Side-chain swaps in a nanobody against an IrrE N-terminal-like protein

The target is an IrrE N-terminal-like domain-containing protein from Microbacteriaceae.

Target sequence: MTKPGGYNPFEHAERLGIQIVYRRLTTSNGLWVPDLHAIFLQPRMRAVHERSVLAHELGHACLGHRHSTPKLERQADHFAARHLIDPQHLDYVRRTSSDPNVWANEVGVTLNLLEVFLKSA

Starting nanobody, numbered sequentially along the chain: DVQLVESGGGLVQPGGSLRLSCVASGFTFSSYSMGWVRQAPGKGLEWVSEIFTRGYIFYADSVKGRFAISRDNAKNTLYLQMNRLKPEDTAVYYCARGEGQREDVGYAGQGTQVTVSS

A model of the two together, with the target as the first chain:
Amino acid sequence: MTKPGGYNPFEHAERLGIQIVYRRLTTSNGLWVPDLHAIFLQPRMRAVHERSVLAHELGHACLGHRHSTPKLERQADHFAARHLIDPQHLDYVRRTSSDPNVWANEVGVTLNLLEVFLKSA
Amino acid sequence: DVQLVESGGGLVQPGGSLRLSCVASGFTFSSYSMGWVRQAPGKGLEWVSEIFTRGYIFYADSVKGRFAISRDNAKNTLYLQMNRLKPEDTAVYYCARGEGQREDVGYAGQGTQVTVSS
Repeated sequence: MTKPGGYNPFEHAERLGIQIVYRRLTTSNGLWVPDLHAIFLQPRMRAVHERSVLAHELGHACLGHRHSTPKLERQADHFAARHLIDPQHLDYVRRTSSDPNVWANEVGVTLNLLEVFLKSA
Repeated sequence: DVQLVESGGGLVQPGGSLRLSCVASGFTFSSYSMGWVRQAPGKGLEWVSEIFTRGYIFYADSVKGRFAISRDNAKNTLYLQMNRLKPEDTAVYYCARGEGQREDVGYAGQGTQVTVSS
């Protein structure tokens, strides 16, 4: 991912015993299903998008969410941003570019999660 | 409280039929897609079939032509008619609430065992 010892949401799901099941979804790209201890993912996403979505669903799982509200969605985004983004790596990339799209690409997250991270700093 | 209660599983010989039912409560049933997920022994979860709020139906290739999903919104009940059952259909079958009109967390019941054996 970003650095040796960086966060890998697929390994995190494995440690929690959470099954990842690829399936076409119609309103979202991921779905946490606590009763099955499983996350359903939209197939064929680009790697940056996929890891960001999975980390978001792991946020729901780790925070014990059993439903979704705007607040709980923000908590899951915050979880994903905090786990996926290495602040030291981001600092380095920001010194070499002024384009937030370059920053997001280099740290391996969607622009949305980068913005979540920056607002919570 | 969202609740999904499956019934209708059991032991059946190859070639036989079973009808699964799932009674739902705690949400507006007609506003959500509903489906069946199964887990065979030693295997991962497989999405078997789903019926969407607008009537579109999905079937996994392994069950097309043999299984028929339906719903009765007035009774808050989801059904799965399983015909020409094979030993590879042996699994725990879970009723699952899929996506509504907005993002939501998914739900599933406790499951009902289907065993297809001679």

All structures and outcomes here come from computation, not from measurement.

The first candidate makes the binder swaps E103D and Y107F. In summary, the predicted change is neutral. The shorter D103 no longer sits near the like charge of target E73, while F107 loses the tyrosine's hydrogen bond to the backbone of target R66. The effects may cancel. The starting design remains the parent, the best design so far.

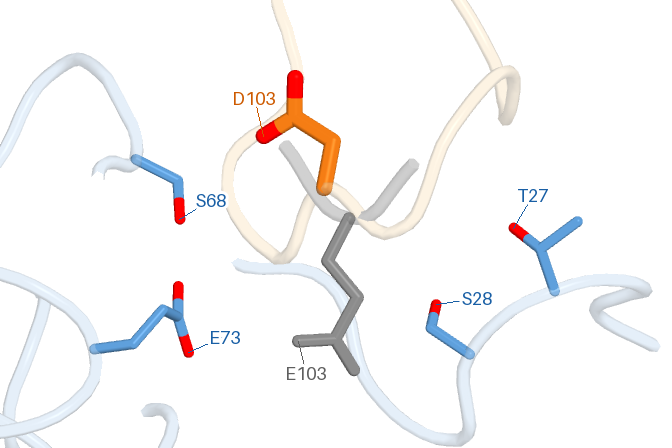
E103D, with the old side chain gray, the new one orange, and target T27, S28, S68 and E73 blue. Only one of the repeated predictions is pictured each time, with dashes for its possible hydrogen bonds; the text follows the consensus of the predictions, so the two can differ.

With E103Q and V105W, the binder is predicted to bind far less tightly. Binder V105 nestles against target W32, P34, R66 and H67, where tryptophan may be too large. No reliable pose emerges to show this, or the effect of removing the charge at 103.

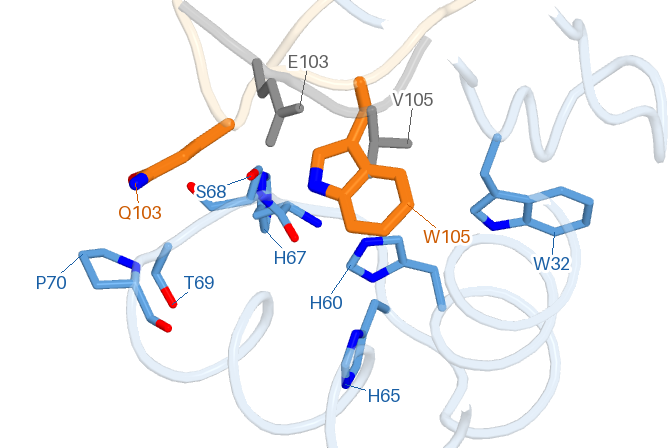
V105W and E103Q with target W32, H60, H67 and S68.

Once G106M and Y107D are introduced, the modelled binder becomes much weaker. In the parent, G106 makes a backbone-to-backbone hydrogen bond with target W32, and Y107 bonds to target R66. Added bulk or charge could disturb this stretch, but the candidate's placement is uncertain.

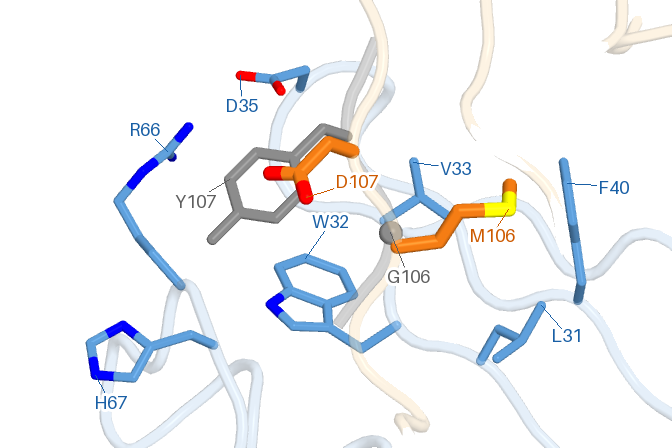
G106M and Y107D with target L31, W32, D35 and R66.

Summary for F52L and E99R: a predicted setback. Binder F52 rests on target T26, and binder E99 hydrogen-bonds along the target's T26 to S28 loop. Arginine cannot accept hydrogen bonds as glutamate does, a plausible cost, though there is no dependable pose to inspect.

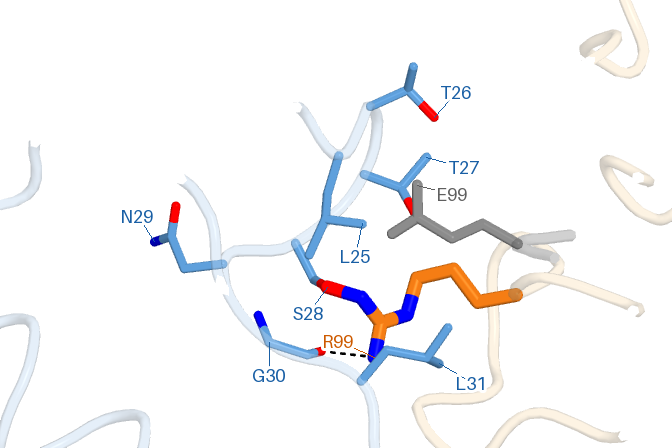
E99R beside target residues L25 to L31.

With V105W and Y107F, predicted binding is far weaker, and the binder cannot be placed reliably. Y107F was tolerated alongside E103D, whereas both candidates containing W105 fall sharply, which points to crowding at the valine's site.

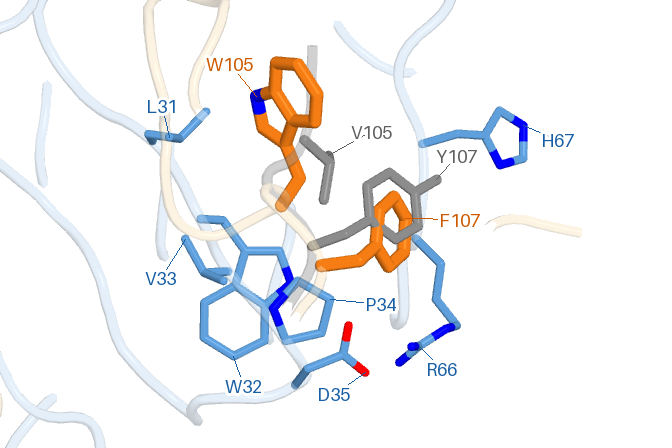
V105W and Y107F laid onto the parent's pose, with target W32, P34, R66 and H67.

Once E50D, F58D and E103Q are introduced, the design becomes a tighter binder in the model. D50 keeps the salt bridge to target R23, and position 58 has no lasting contact before or after. Q103 lies against target E73, plausibly relieving the repulsion between two acids, although no swap is isolated. Binder F52 also gains target R24, while Y107 loses its hydrogen bond. All three swaps enter the parent.

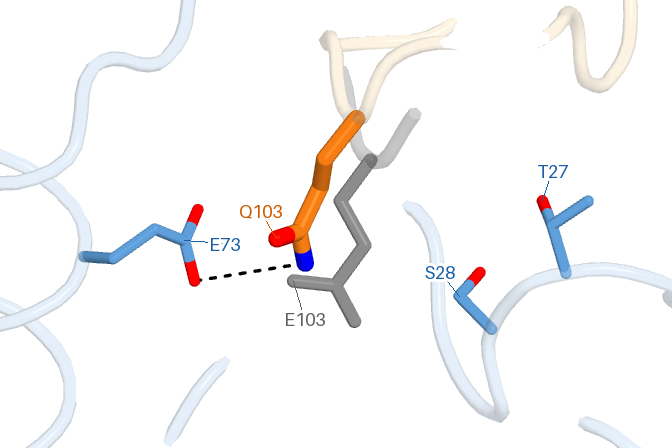
E103Q with target T27, S28 and E73.

Summary for E99Q and D104V: a computed setback. V104 settles against target S68 and E73, where aspartate made little contact. Q99 keeps only part of glutamate's hydrogen bonding to the target's T26 to S28 loop, a loss that may outweigh the new packing.

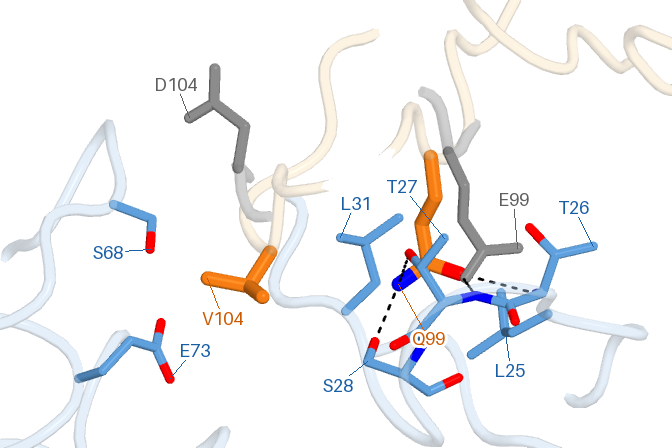
E99Q and D104V with target T26, T27, S28, S68 and E73.

With D50Y and Y107F, the binder is expected to hold the target much less tightly. Its pose is unresolved, but Y107 only grazes the target in this parent. The likelier cause is replacing D50, the salt-bridge partner of target R23, with a bulky neutral ring.

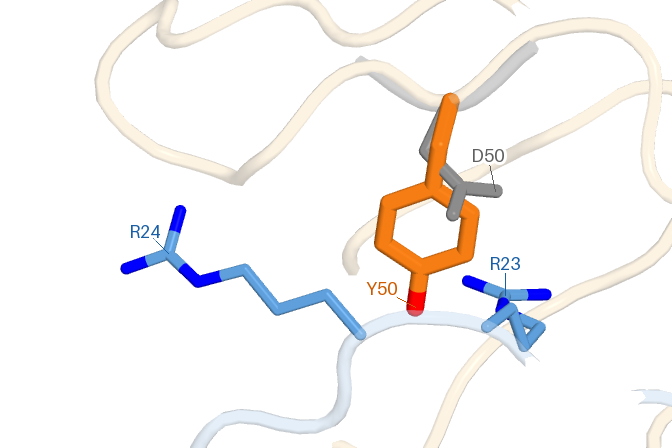
D50Y laid onto the parent's pose, with target R23 and R24.

Once Y56Q and D104H are introduced, predicted binding tightens. Q56 leans on target R24 as the tyrosine did. Unlike the loosely engaged aspartate, H104 hydrogen-bonds to target E57, contacts E73 and pairs backbones with W32. Histidine can donate a hydrogen bond without bringing negative charge, which probably suits this acidic site. Binder Y107 also regains its bond to target R66. Both swaps carry forward.

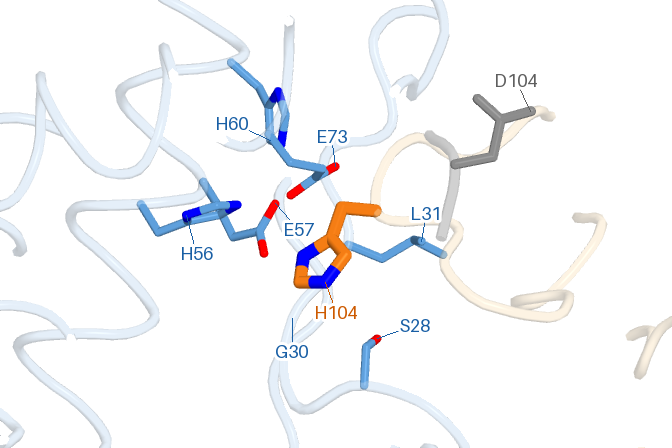
D104H, with the old binder laid onto the new pose, among target H56, E57, H60 and E73.

Summary for G98F, G106M and Y107V: a large predicted setback. F98 and M106 both press against target L31 and F40, and V107 loses the bond to target R66. Binder F52 slips off target R24, and binder A96 off target F40. Filling the glycine positions seems to add local contact at the expense of overall fit.

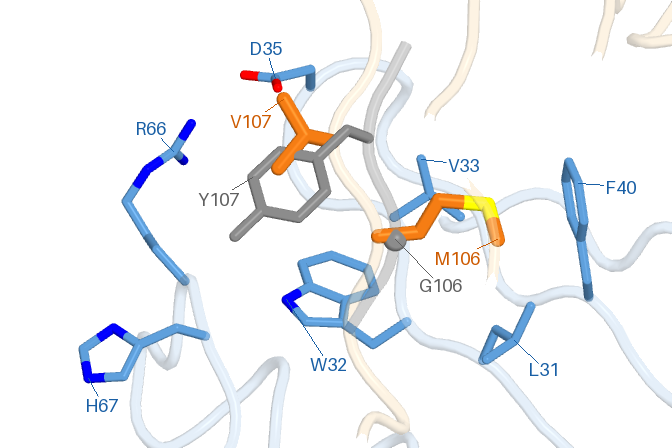
G106M and Y107V with target L31, V33, D35, F40 and R66.

With F52L and Q101E, the modelled binder binds less tightly. L52 keeps target T26 but loses R24, suggesting that the aromatic ring spans the pair better. Position 101 goes from no regular contact to brushing target T27.

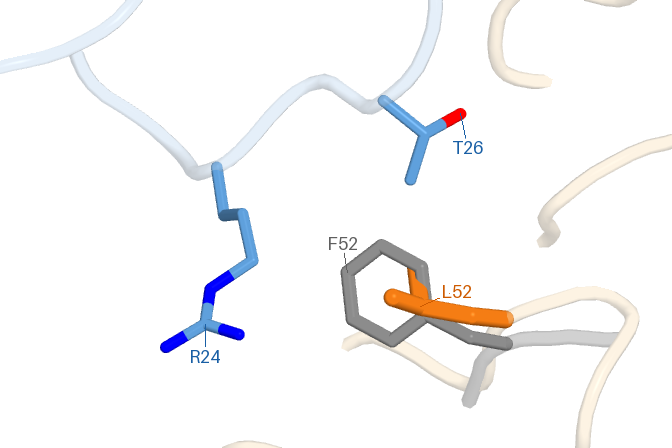
F52L with target R24 and T26.

Once R102K and G106M are introduced, computed binding becomes far weaker. K102 loses a backbone hydrogen bond to target S68. M106 keeps its backbone bond to target W32 and adds contact with L31, V33 and F40, but binder F52 and A96 again lose contacts. Every candidate with M106 drops sharply, so glycine's small size probably matters, though the swap never appears alone.

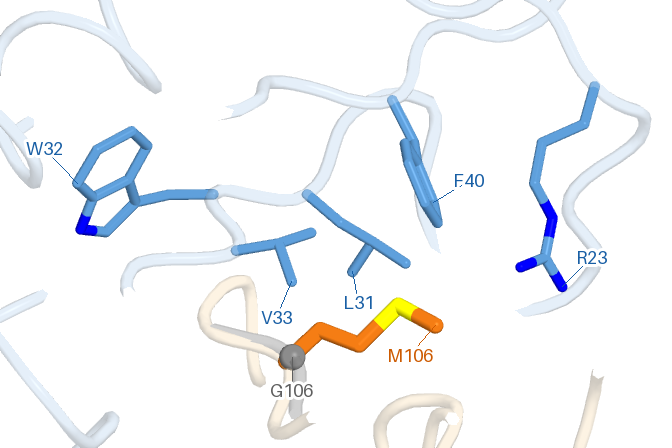
G106M with target L31, W32, V33 and F40.

Summary for E99V and Q101E: a predicted improvement. V99 gives up glutamate's side-chain hydrogen bonds, instead meeting target L31 and bonding to T27 through its own backbone. E101 only skims target T27. Binder H104 gains a bond to the backbone of target G30 and contact with H56, though Y107 loses its bond to target R66. A compact nonpolar residue at 99 may let the binder loop seat better. This candidate becomes the parent.

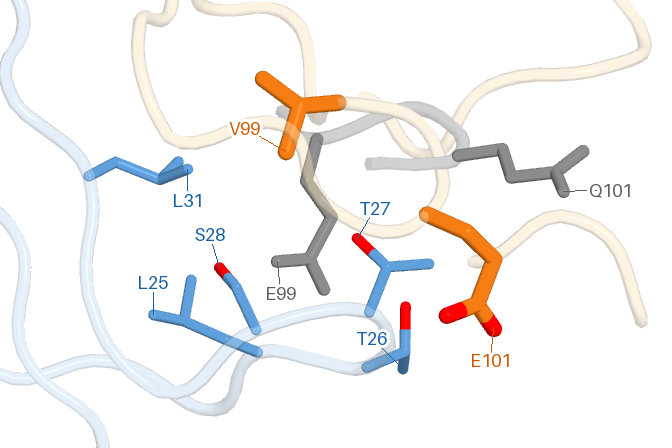
E99V and Q101E with target L25, T27, S28 and L31.

With G100W and V105Q, predicted binding is much looser, and no trustworthy pose results. The parent's G100 backbone bonds to target T27, and its V105 fits among target W32, P34, H60 and H67. Either a large ring at 100 or a longer polar chain at 105 could spoil that fit.

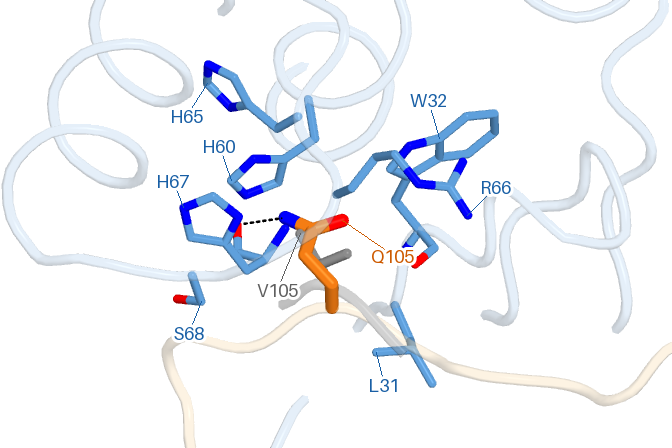
V105Q with target W32, H60, R66 and H67.

Once V99E and H104E are introduced, the binder is predicted to be neither tighter nor weaker. E104 loses histidine's hydrogen bonds and brings negative charge near target E57 and E73. E99 recovers bonds to the target's T26 to S28 loop, which may compensate. The parent stays.

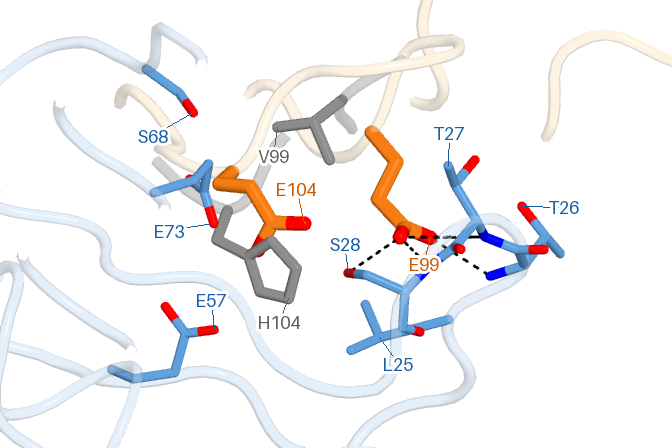
H104E and V99E with target T26, T27, S28, E57 and E73.

Summary for E101S and H104R: a modelled setback. S101 stays at the fringe of target T27. R104 retains much of histidine's contact and forms a salt bridge with target E57, but its backbone no longer bonds to target S68 and E73. Opposite charge alone seems insufficient here.

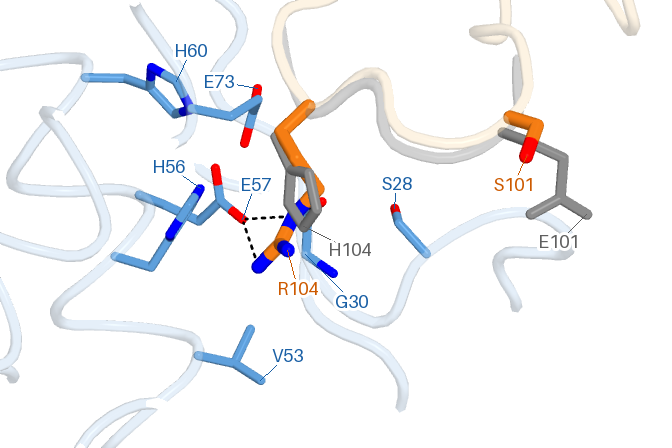
H104R and E101S with target G30, H56, E57 and E73.

With E101D, H104P and Y107L, the binder is expected to bind far less tightly. Positions 101 and 107 have little contact before or after. P104 touches target S68 but loses all of histidine's hydrogen bonds. Proline lacks a backbone NH and may reshape the loop, consistent with binder V99 losing its bond to target T27.

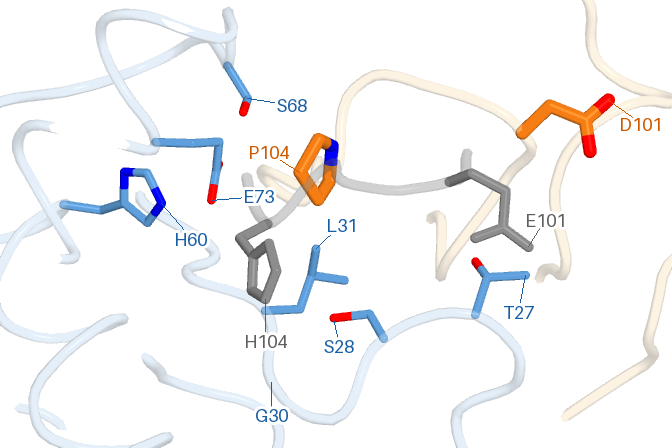
H104P and E101D with target T27, G30, S68 and E73.

Once F52L and H104E are introduced, the modelled binder becomes much weaker. L52 again loses target R24, and E104 only brushes target L31 and S68. H104E was tolerated together with V99E, so the drop may reflect the absence of E99's bonds, the smaller residue at 52, or both.

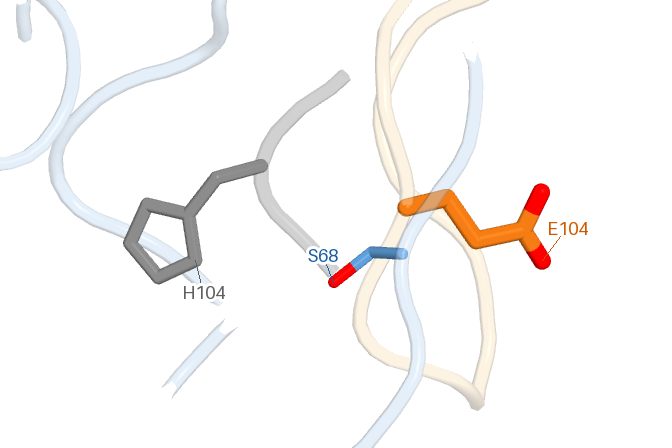
H104E, with the old binder laid onto the new pose, beside target S68.

Summary for H104M, V105T and Y107R: a neutral change in predicted binding. M104 loses histidine's network. T105 packs less widely than valine but bonds to the backbone of target R66, and R107 forms a salt bridge with target D35 despite the nearby positive R66. Gains and losses may balance, and the parent stays.

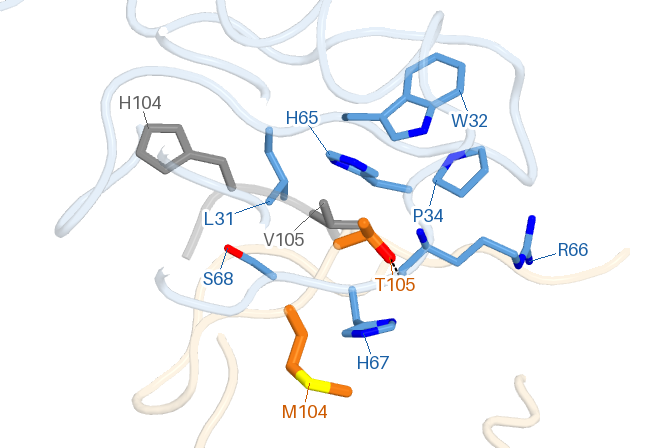
V105T and H104M with target W32, R66, H67 and S68.

The best design overall carries E50D, Y56Q, F58D, E99V, Q101E, E103Q and D104H. It is predicted to bind far better than the start, with a confidently modelled interface.

Final sequence: DVQLVESGGGLVQPGGSLRLSCVASGFTFSSYSMGWVRQAPGKGLEWVSDIFTRGQIDYADSVKGRFAISRDNAKNTLYLQMNRLKPEDTAVYYCARGVGERQHVGYAGQGTQVTVSS

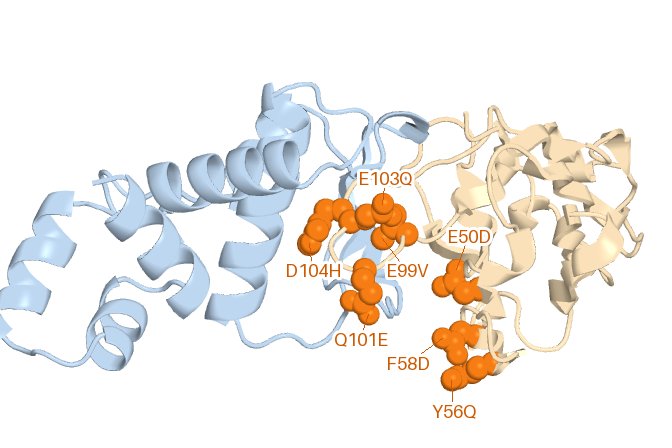
The final complex, with the target pale blue, the binder pale orange and the changed side chains as orange spheres.

The predictions favor a binder whose residues 104 and 106 pair backbones with target W32. Histidine at 104 suits the site around target H56, E57 and E73, although glutamate and methionine break even when accompanying swaps add bonds. Binder 105 favors a small branched side chain, 106 glycine, and 103 probably a neutral one beside target E73. At binder 99, valine against target L31 and glutamate bonding to the T26 to S28 loop are both workable.

Around the target's basic R23 and R24, the models favor an acid at binder 50 and phenylalanine at 52. In the final complex, binder Q56 hydrogen-bonds to target R24, and D58 forms a salt bridge with it. The unchanged binder L45, W47, Y94 and A108 add packing against target Q19, V21, R23 and L36.

Since all swaps come in combinations, the cautions are inferences. The predictions argue against bulk at binder glycines 98, 100 and 106, tryptophan or glutamine at 105, proline or arginine at 104, leucine at 52, and loss of the acid facing target R23.